Variants of a minibinder against the UPF0102 protein CAGGBEG34_180034

A cysteine whose backbone was available for strand pairing marked the binding site on the target, the Burkholderiaceae UPF0102 protein CAGGBEG34_180034. Beside it lay a proline-rich loop and one face of a helix. All structures and binding effects described here were predicted by computation, and none was measured in a laboratory.

Target sequence: MMICNTHVKGASFETRALHYLQARALKCVARNVRFRCGEIDLVMRDASSVLVFVEVRARAGSHYGGALASIDQAKRARIQRAAHAYLSGWRGPLPACRFDTVTFDGAQVVWLRNAFSADTV

Starting 68-residue binder: MIEKRIVRDKKEIKRLIKIGKEEAKRRGLKNAFAWFLPTGDPNIRILAVPMRDKKGNPILLLFIQRLN

Computed backbone of the complex, before any changes:
Amino acid sequence: MMICNTHVKGASFETRALHYLQARALKCVARNVRFRCGEIDLVMRDASSVLVFVEVRARAGSHYGGALASIDQAKRARIQRAAHAYLSGWRGPLPACRFDTVTFDGAQVVWLRNAFSADTV
Amino acid sequence: MIEKRIVRDKKEIKRLIKIGKEEAKRRGLKNAFAWFLPTGDPNIRILAVPMRDKKGNPILLLFIQRLN
């Protein structure tokens, strides 16, 4: 029996998050949206047609706030720039948008809706 | 067609964000990633996206769309 189970490359947190959200009635619009300026792990659409930008996280710390830890400013900026680039190519009526996180914390999955406001002023 | 405008004036950015937050509240959308600005014309949508330019200065990017 190999002890390297924690290094299984075929299972990704992004794919697990996608299936988790799909089971909760969100539809996948795009995955691994990458621009020179930044990236978005998942782009989903909820039942109300709100465009949902999703950051997938795996908890690294053991402290009580790991799953709820705020996203640092550098990561926020990259997400904002990627969302800008993505919306620049949007076809059809512009949608309402929100930002969510999906965090894997041991056996638990934490879906945090509206995880941050883009209000930076 | 989607037209883009950049707002760089800090006073105007704050004013537009306040307006966008009030509109989001009316629509039941709190802590939005980006805000609709009211236009008075159902055929025109404006989505305001706060961000920073390459030098780190705050800007507001407006996506302006005429729906027909």

Each candidate was made by mutating the best design so far, initially the starting binder, and was compared with it.

Candidate 1. F33→S/F63→L appeared detrimental to predicted binding. On binder strand 2, F33 had contacted a largely hydrophobic target patch that included F53, I79, A83, F99 and F116. Serine gave up most of that packing, kept the backbone pairing with target C97, and hydrogen-bonded to target N114 and the F99 backbone. On strand 4, leucine retained target L87 but lost H84 and S88. Neither mutation could be blamed individually, and both were dropped.

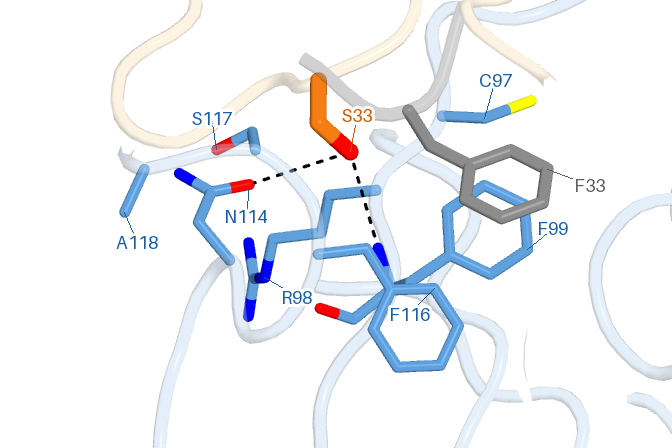
F33→S near target C97, R98, F99 and N114, with the old side chain gray, the new one orange and target residues blue. The close-ups each come from a single predicted structure, whose polar contacts are dashed; the text goes by what most predictions agree on, which may be fewer bonds.

Candidate 2. Predicted affinity for F33→S/R45→K was compromised. Serine again traded aromatic packing for hydrogen bonds. On binder strand 3, lysine preserved the arginine's hydrogen bond to the target L94 backbone but no longer lay against that residue. Either loss of packing could have contributed, and the pair was not retained.

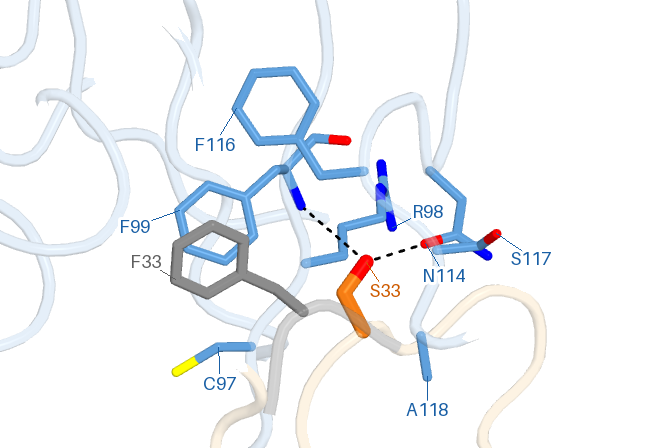
F33→S beside target C97, F99, N114 and F116.

Candidate 3. Modelling of I17→R indicated impaired binding. On binder helix 1, isoleucine had only grazed target D119 and V121. Arginine rested against V121, but the salt bridge from nearby binder K21 to target D119 disappeared. A second long cation may have disturbed that pairing, and I17 was kept.

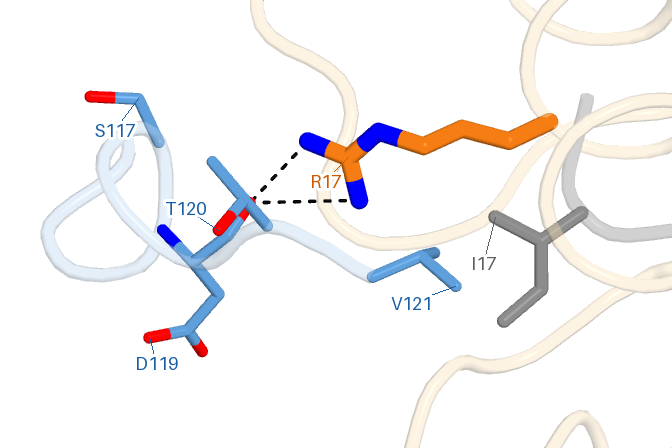
I17→R near target D119 and V121.

Candidate 4. Variant F33→Q had lower computed affinity than the best design so far. Glutamine maintained the pairing with target C97 and hydrogen-bonded to the F99 backbone, but lost hydrophobic partners such as F53, I79 and F116. In this background the polar contacts apparently did not compensate, and the mutation was set aside.

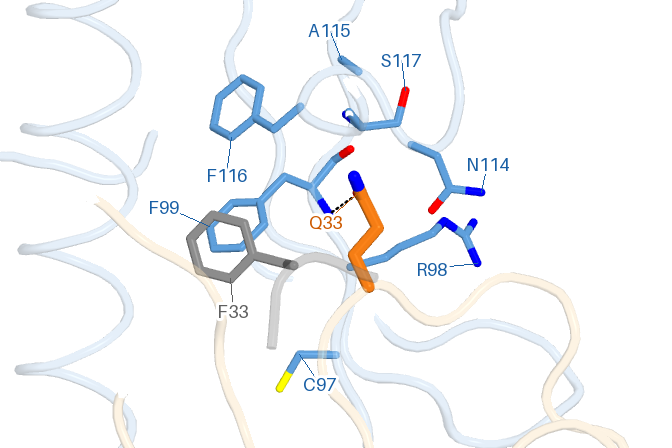
F33→Q among target C97, R98, F99 and N114.

Candidate 5. Judged against the best design so far, F63→Y conferred diminished predicted binding. Binder F63 had lain against H84, L87 and S88 of the target helix. The variant could not be placed reliably, so a poor fit of the added hydroxyl remained a conjecture. F63 was retained.

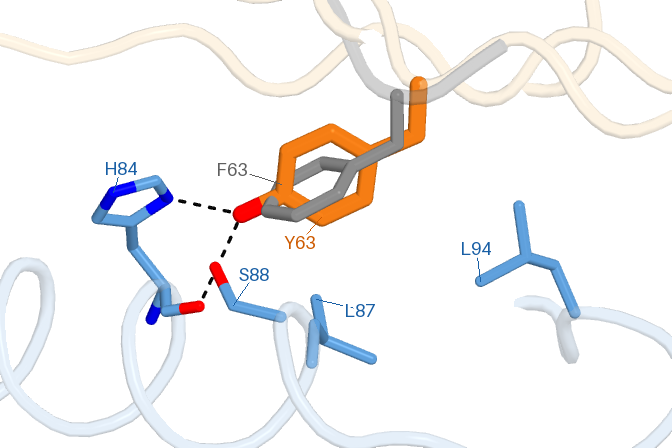
F63→Y with target H84, L87, S88 and L94.

Candidate 6. A34→V/R45→D appeared strongly detrimental to modelled binding. On binder strand 2, A34 had made marginal contact with target C97, while binder R45 had engaged target L94. No dependable arrangement emerged for the variant. An aspartate side chain cannot donate arginine's hydrogen bond, and valine might have crowded the paired strands, but the effects were not separated. Both mutations were discarded.

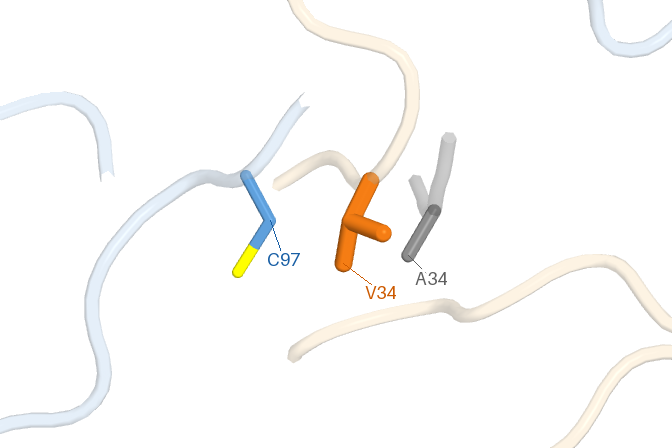
A34→V next to target C97.

Candidate 7. Predicted affinity for Q65→T was severely compromised. From binder strand 4, Q65 had hydrogen-bonded to the backbone of target G92 and L94 while resting against P93 and L94. The variant's position was uncertain, although threonine was plausibly too short to span that loop. Glutamine was kept.

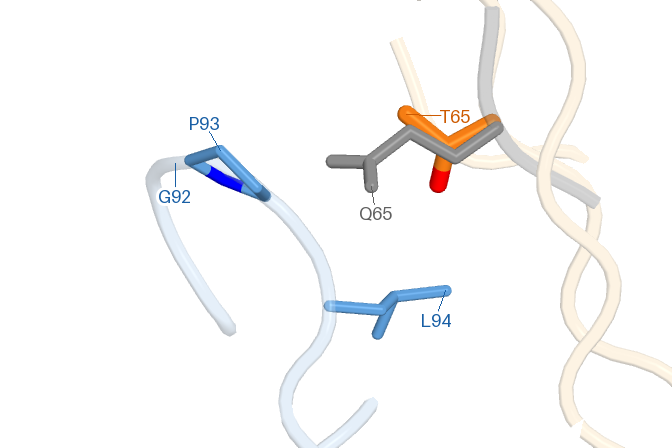
Q65→T laid onto the earlier design's pose, with target G92, P93 and L94.

Candidate 8. Modelling of R45→F indicated greatly impaired binding, and no trustworthy complex was obtained. Phenylalanine offered bulk but no side-chain donor for the target L94 backbone. This single mutation suggested that the polar end of binder R45 mattered, and arginine stayed.

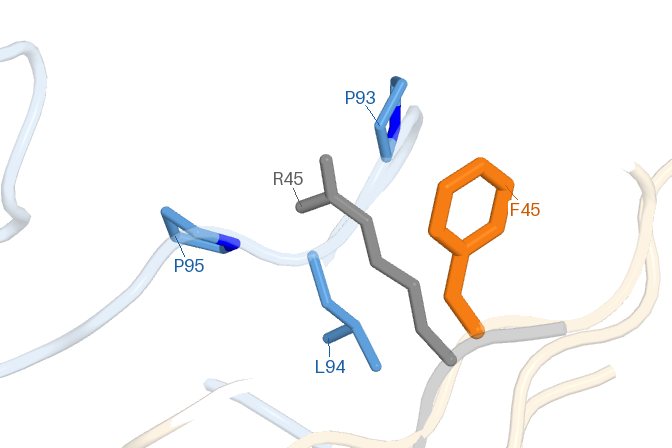
R45→F beside target P93, L94 and P95.

Candidate 9. Variant K21→H had lower expected affinity. On binder helix 1, lysine had formed a salt bridge with target D119, whereas the shorter, mostly neutral histidine made no persistent contact. Binder F33 also lost target F53, Q80 and A83 while gaining S117, so the penalty may have extended beyond the charge pair. The mutation was not adopted.

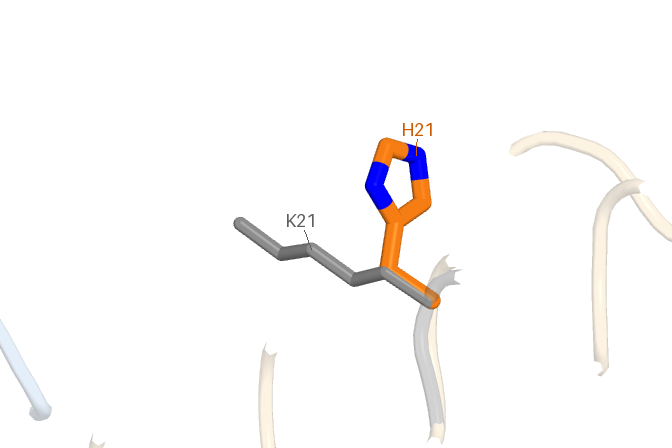
K21→H with the old binder laid onto the new pose and no target residue close enough to be drawn.

Candidate 10. Against the best design so far, K4→E/F63→V conferred sharply diminished predicted binding. On binder strand 1, K4 had hydrogen-bonded to target S88, on the same helix that binder F63 covered. The new contacts could not be assigned with confidence. Charge reversal, the smaller hydrophobic side chain or both may have loosened the hold on that helix, and neither mutation was kept.

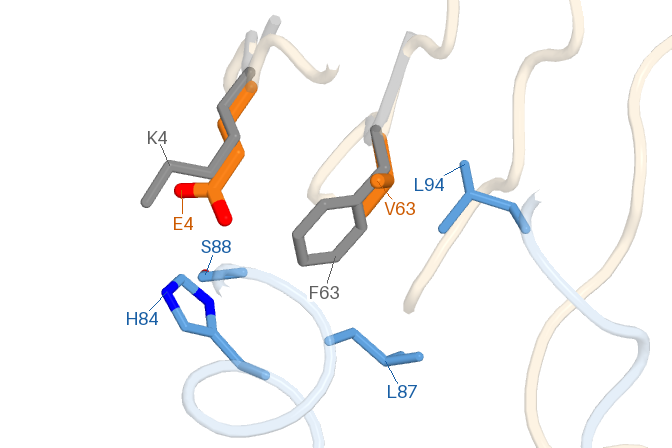
K4→E/F63→V laid onto the earlier design's pose, with target H84, L87, S88 and L94.

Candidate 11. Q65→K appeared highly detrimental to computed binding, and the variant's placement was unresolved. Lysine has ample length, but its side chain only donates hydrogen bonds, whereas an amide also accepts them. That difference, or the added charge, may have suited the backbone of target G92 and L94 poorly. The candidate was dropped.

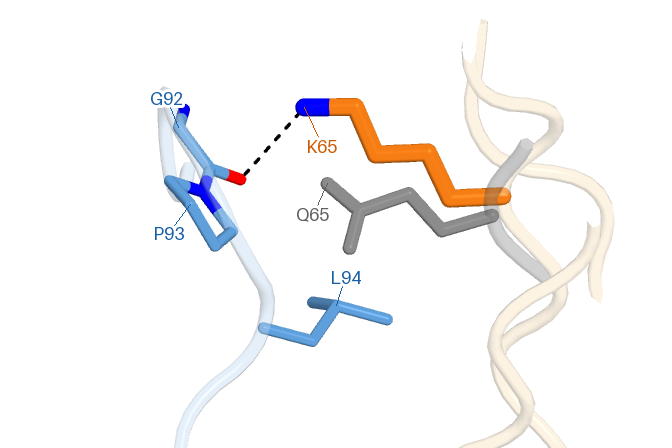
Q65→K near target G92, P93 and L94.

Candidate 12. Predicted affinity for Q65→E was severely compromised, again without a reliable geometry. Glutamate has nearly the shape of glutamine but is charged and lacks its donor. Together with threonine and lysine, it implied that the target loop favored a long, neutral amide. The starting binder remained the best design so far.

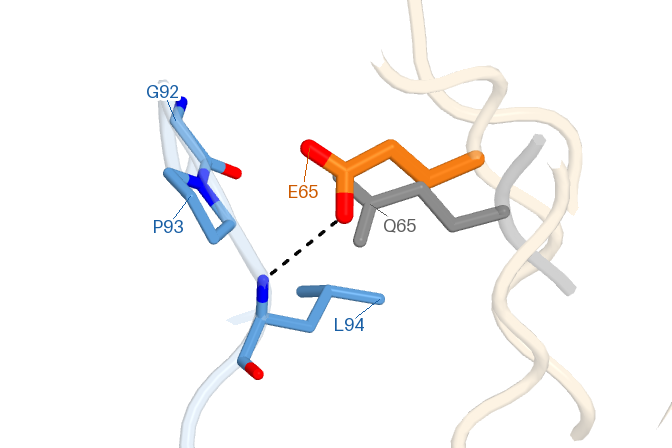
Q65→E with target G92, P93 and L94.

Candidate 13. Modelling of A32→L/F36→L indicated greatly improved binding. In the binder loop before strand 2, A32 had scarcely reached the target, whereas leucine settled against target V50, A96 and C97. On strand 2, L36 kept target P95 and A96 but released L94. Binder L29, A34 and R45 gained contact with target V50, C97 and P93, respectively, while the salt bridge from binder K21 was lost. Added hydrophobic burial at position 32 was a plausible cause, although neither mutation was tested alone. Both were carried forward.

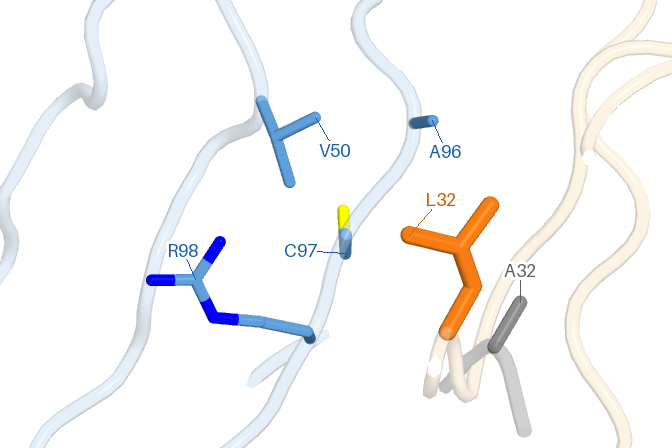
A32→L among target V50, A96, C97 and R98.

Candidate 14. Variant F33→S had higher predicted affinity than the best design so far. Serine surrendered target F53, I79, A83 and F116, stayed paired with C97, and hydrogen-bonded to N114 and the F99 backbone. These contacts resembled those of candidates 1 and 2 and so did not explain the different result. Binder L32 may now have supplied enough packing to favor a polar neighbor, or the accompanying mutations may have caused the earlier losses. S33 was carried forward.

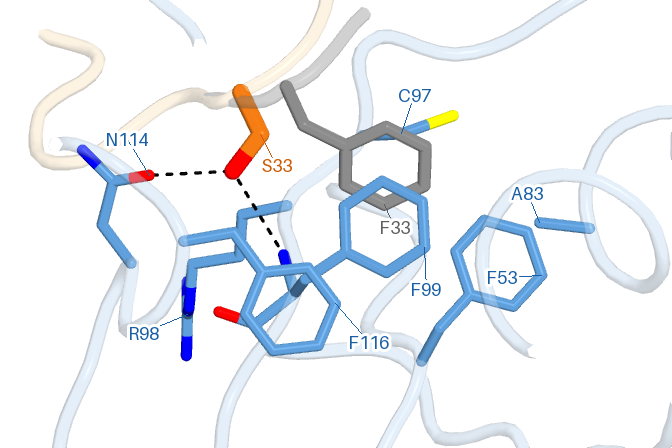
F33→S with target F53, A83, C97, F99, N114 and F116.

Candidate 15. Judged against candidate 14, L32→M conferred much diminished modelled binding. Methionine still met target V50 and A96 and added C97, but the hydrogen bond from its backbone to target N114 was absent. These modest differences did not account for so large a drop, though branched, less flexible leucine may have held the binder loop more firmly. L32 was retained.

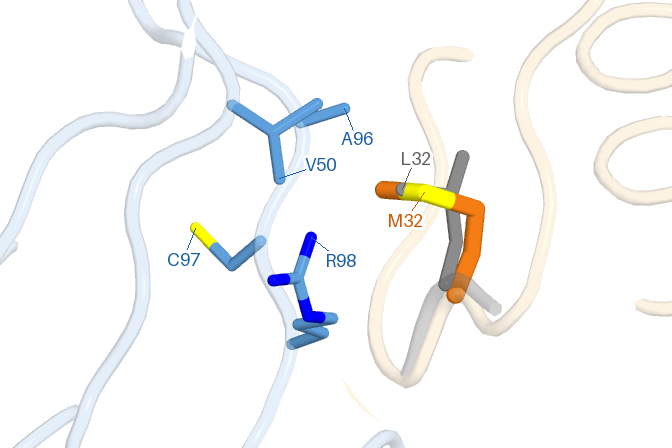
L32→M beside target V50, A96 and C97.

Candidate 16. V49→M appeared beneficial to predicted binding. On binder strand 3, valine had made no lasting contact, while the longer methionine reached target F99. The backbone of binder P50 regained a hydrogen bond to target Q80, and binder M51 regained target Q80 and R81. Methionine may have occupied space opened by the removal of binder F33. The mutation was kept.

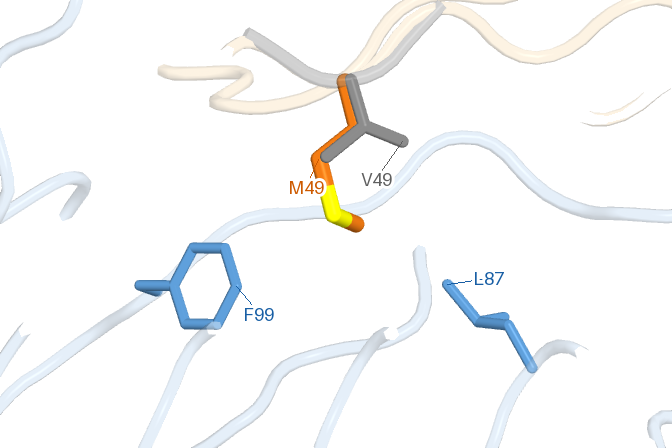
V49→M near target L87 and F99.

The best design overall was candidate 16, which carried A32→L/F33→S/F36→L/V49→M. It was predicted to bind far better than the starting binder, and its interface was modelled with confidence.

Final sequence: MIEKRIVRDKKEIKRLIKIGKEEAKRRGLKNLSAWLLPTGDPNIRILAMPMRDKKGNPILLLFIQRLN

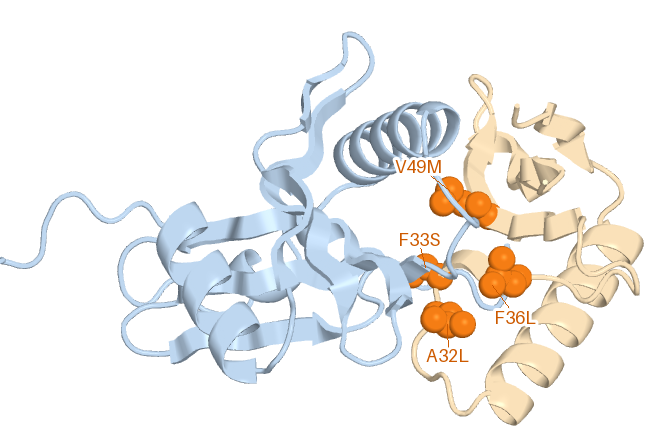
The whole final complex, with the target pale blue, the binder pale orange and side chains that differ from the start as orange spheres.

The predictions favored a binder whose strand 2 paired with target C97, flanked by hydrophobic side chains: binder L32 against target V50 and A96, binder L36 against target P95 and A96, and binder M49 against target F99. Once both leucines were present, a small hydrogen-bonding serine was preferred to phenylalanine at binder position 33. The backbone of the target G92–L94 loop was best served by binder R45 and Q65, and the target helix by binder F63, alongside K4, L47, M51 and L61.

The predictions argued most strongly against a short or charged residue at binder position 65, phenylalanine at 45 and methionine at 32. In the starting background they also disfavored tyrosine at 63, glutamine at 33, arginine at 17 and histidine at 21, although the final design did without the salt bridge to target D119.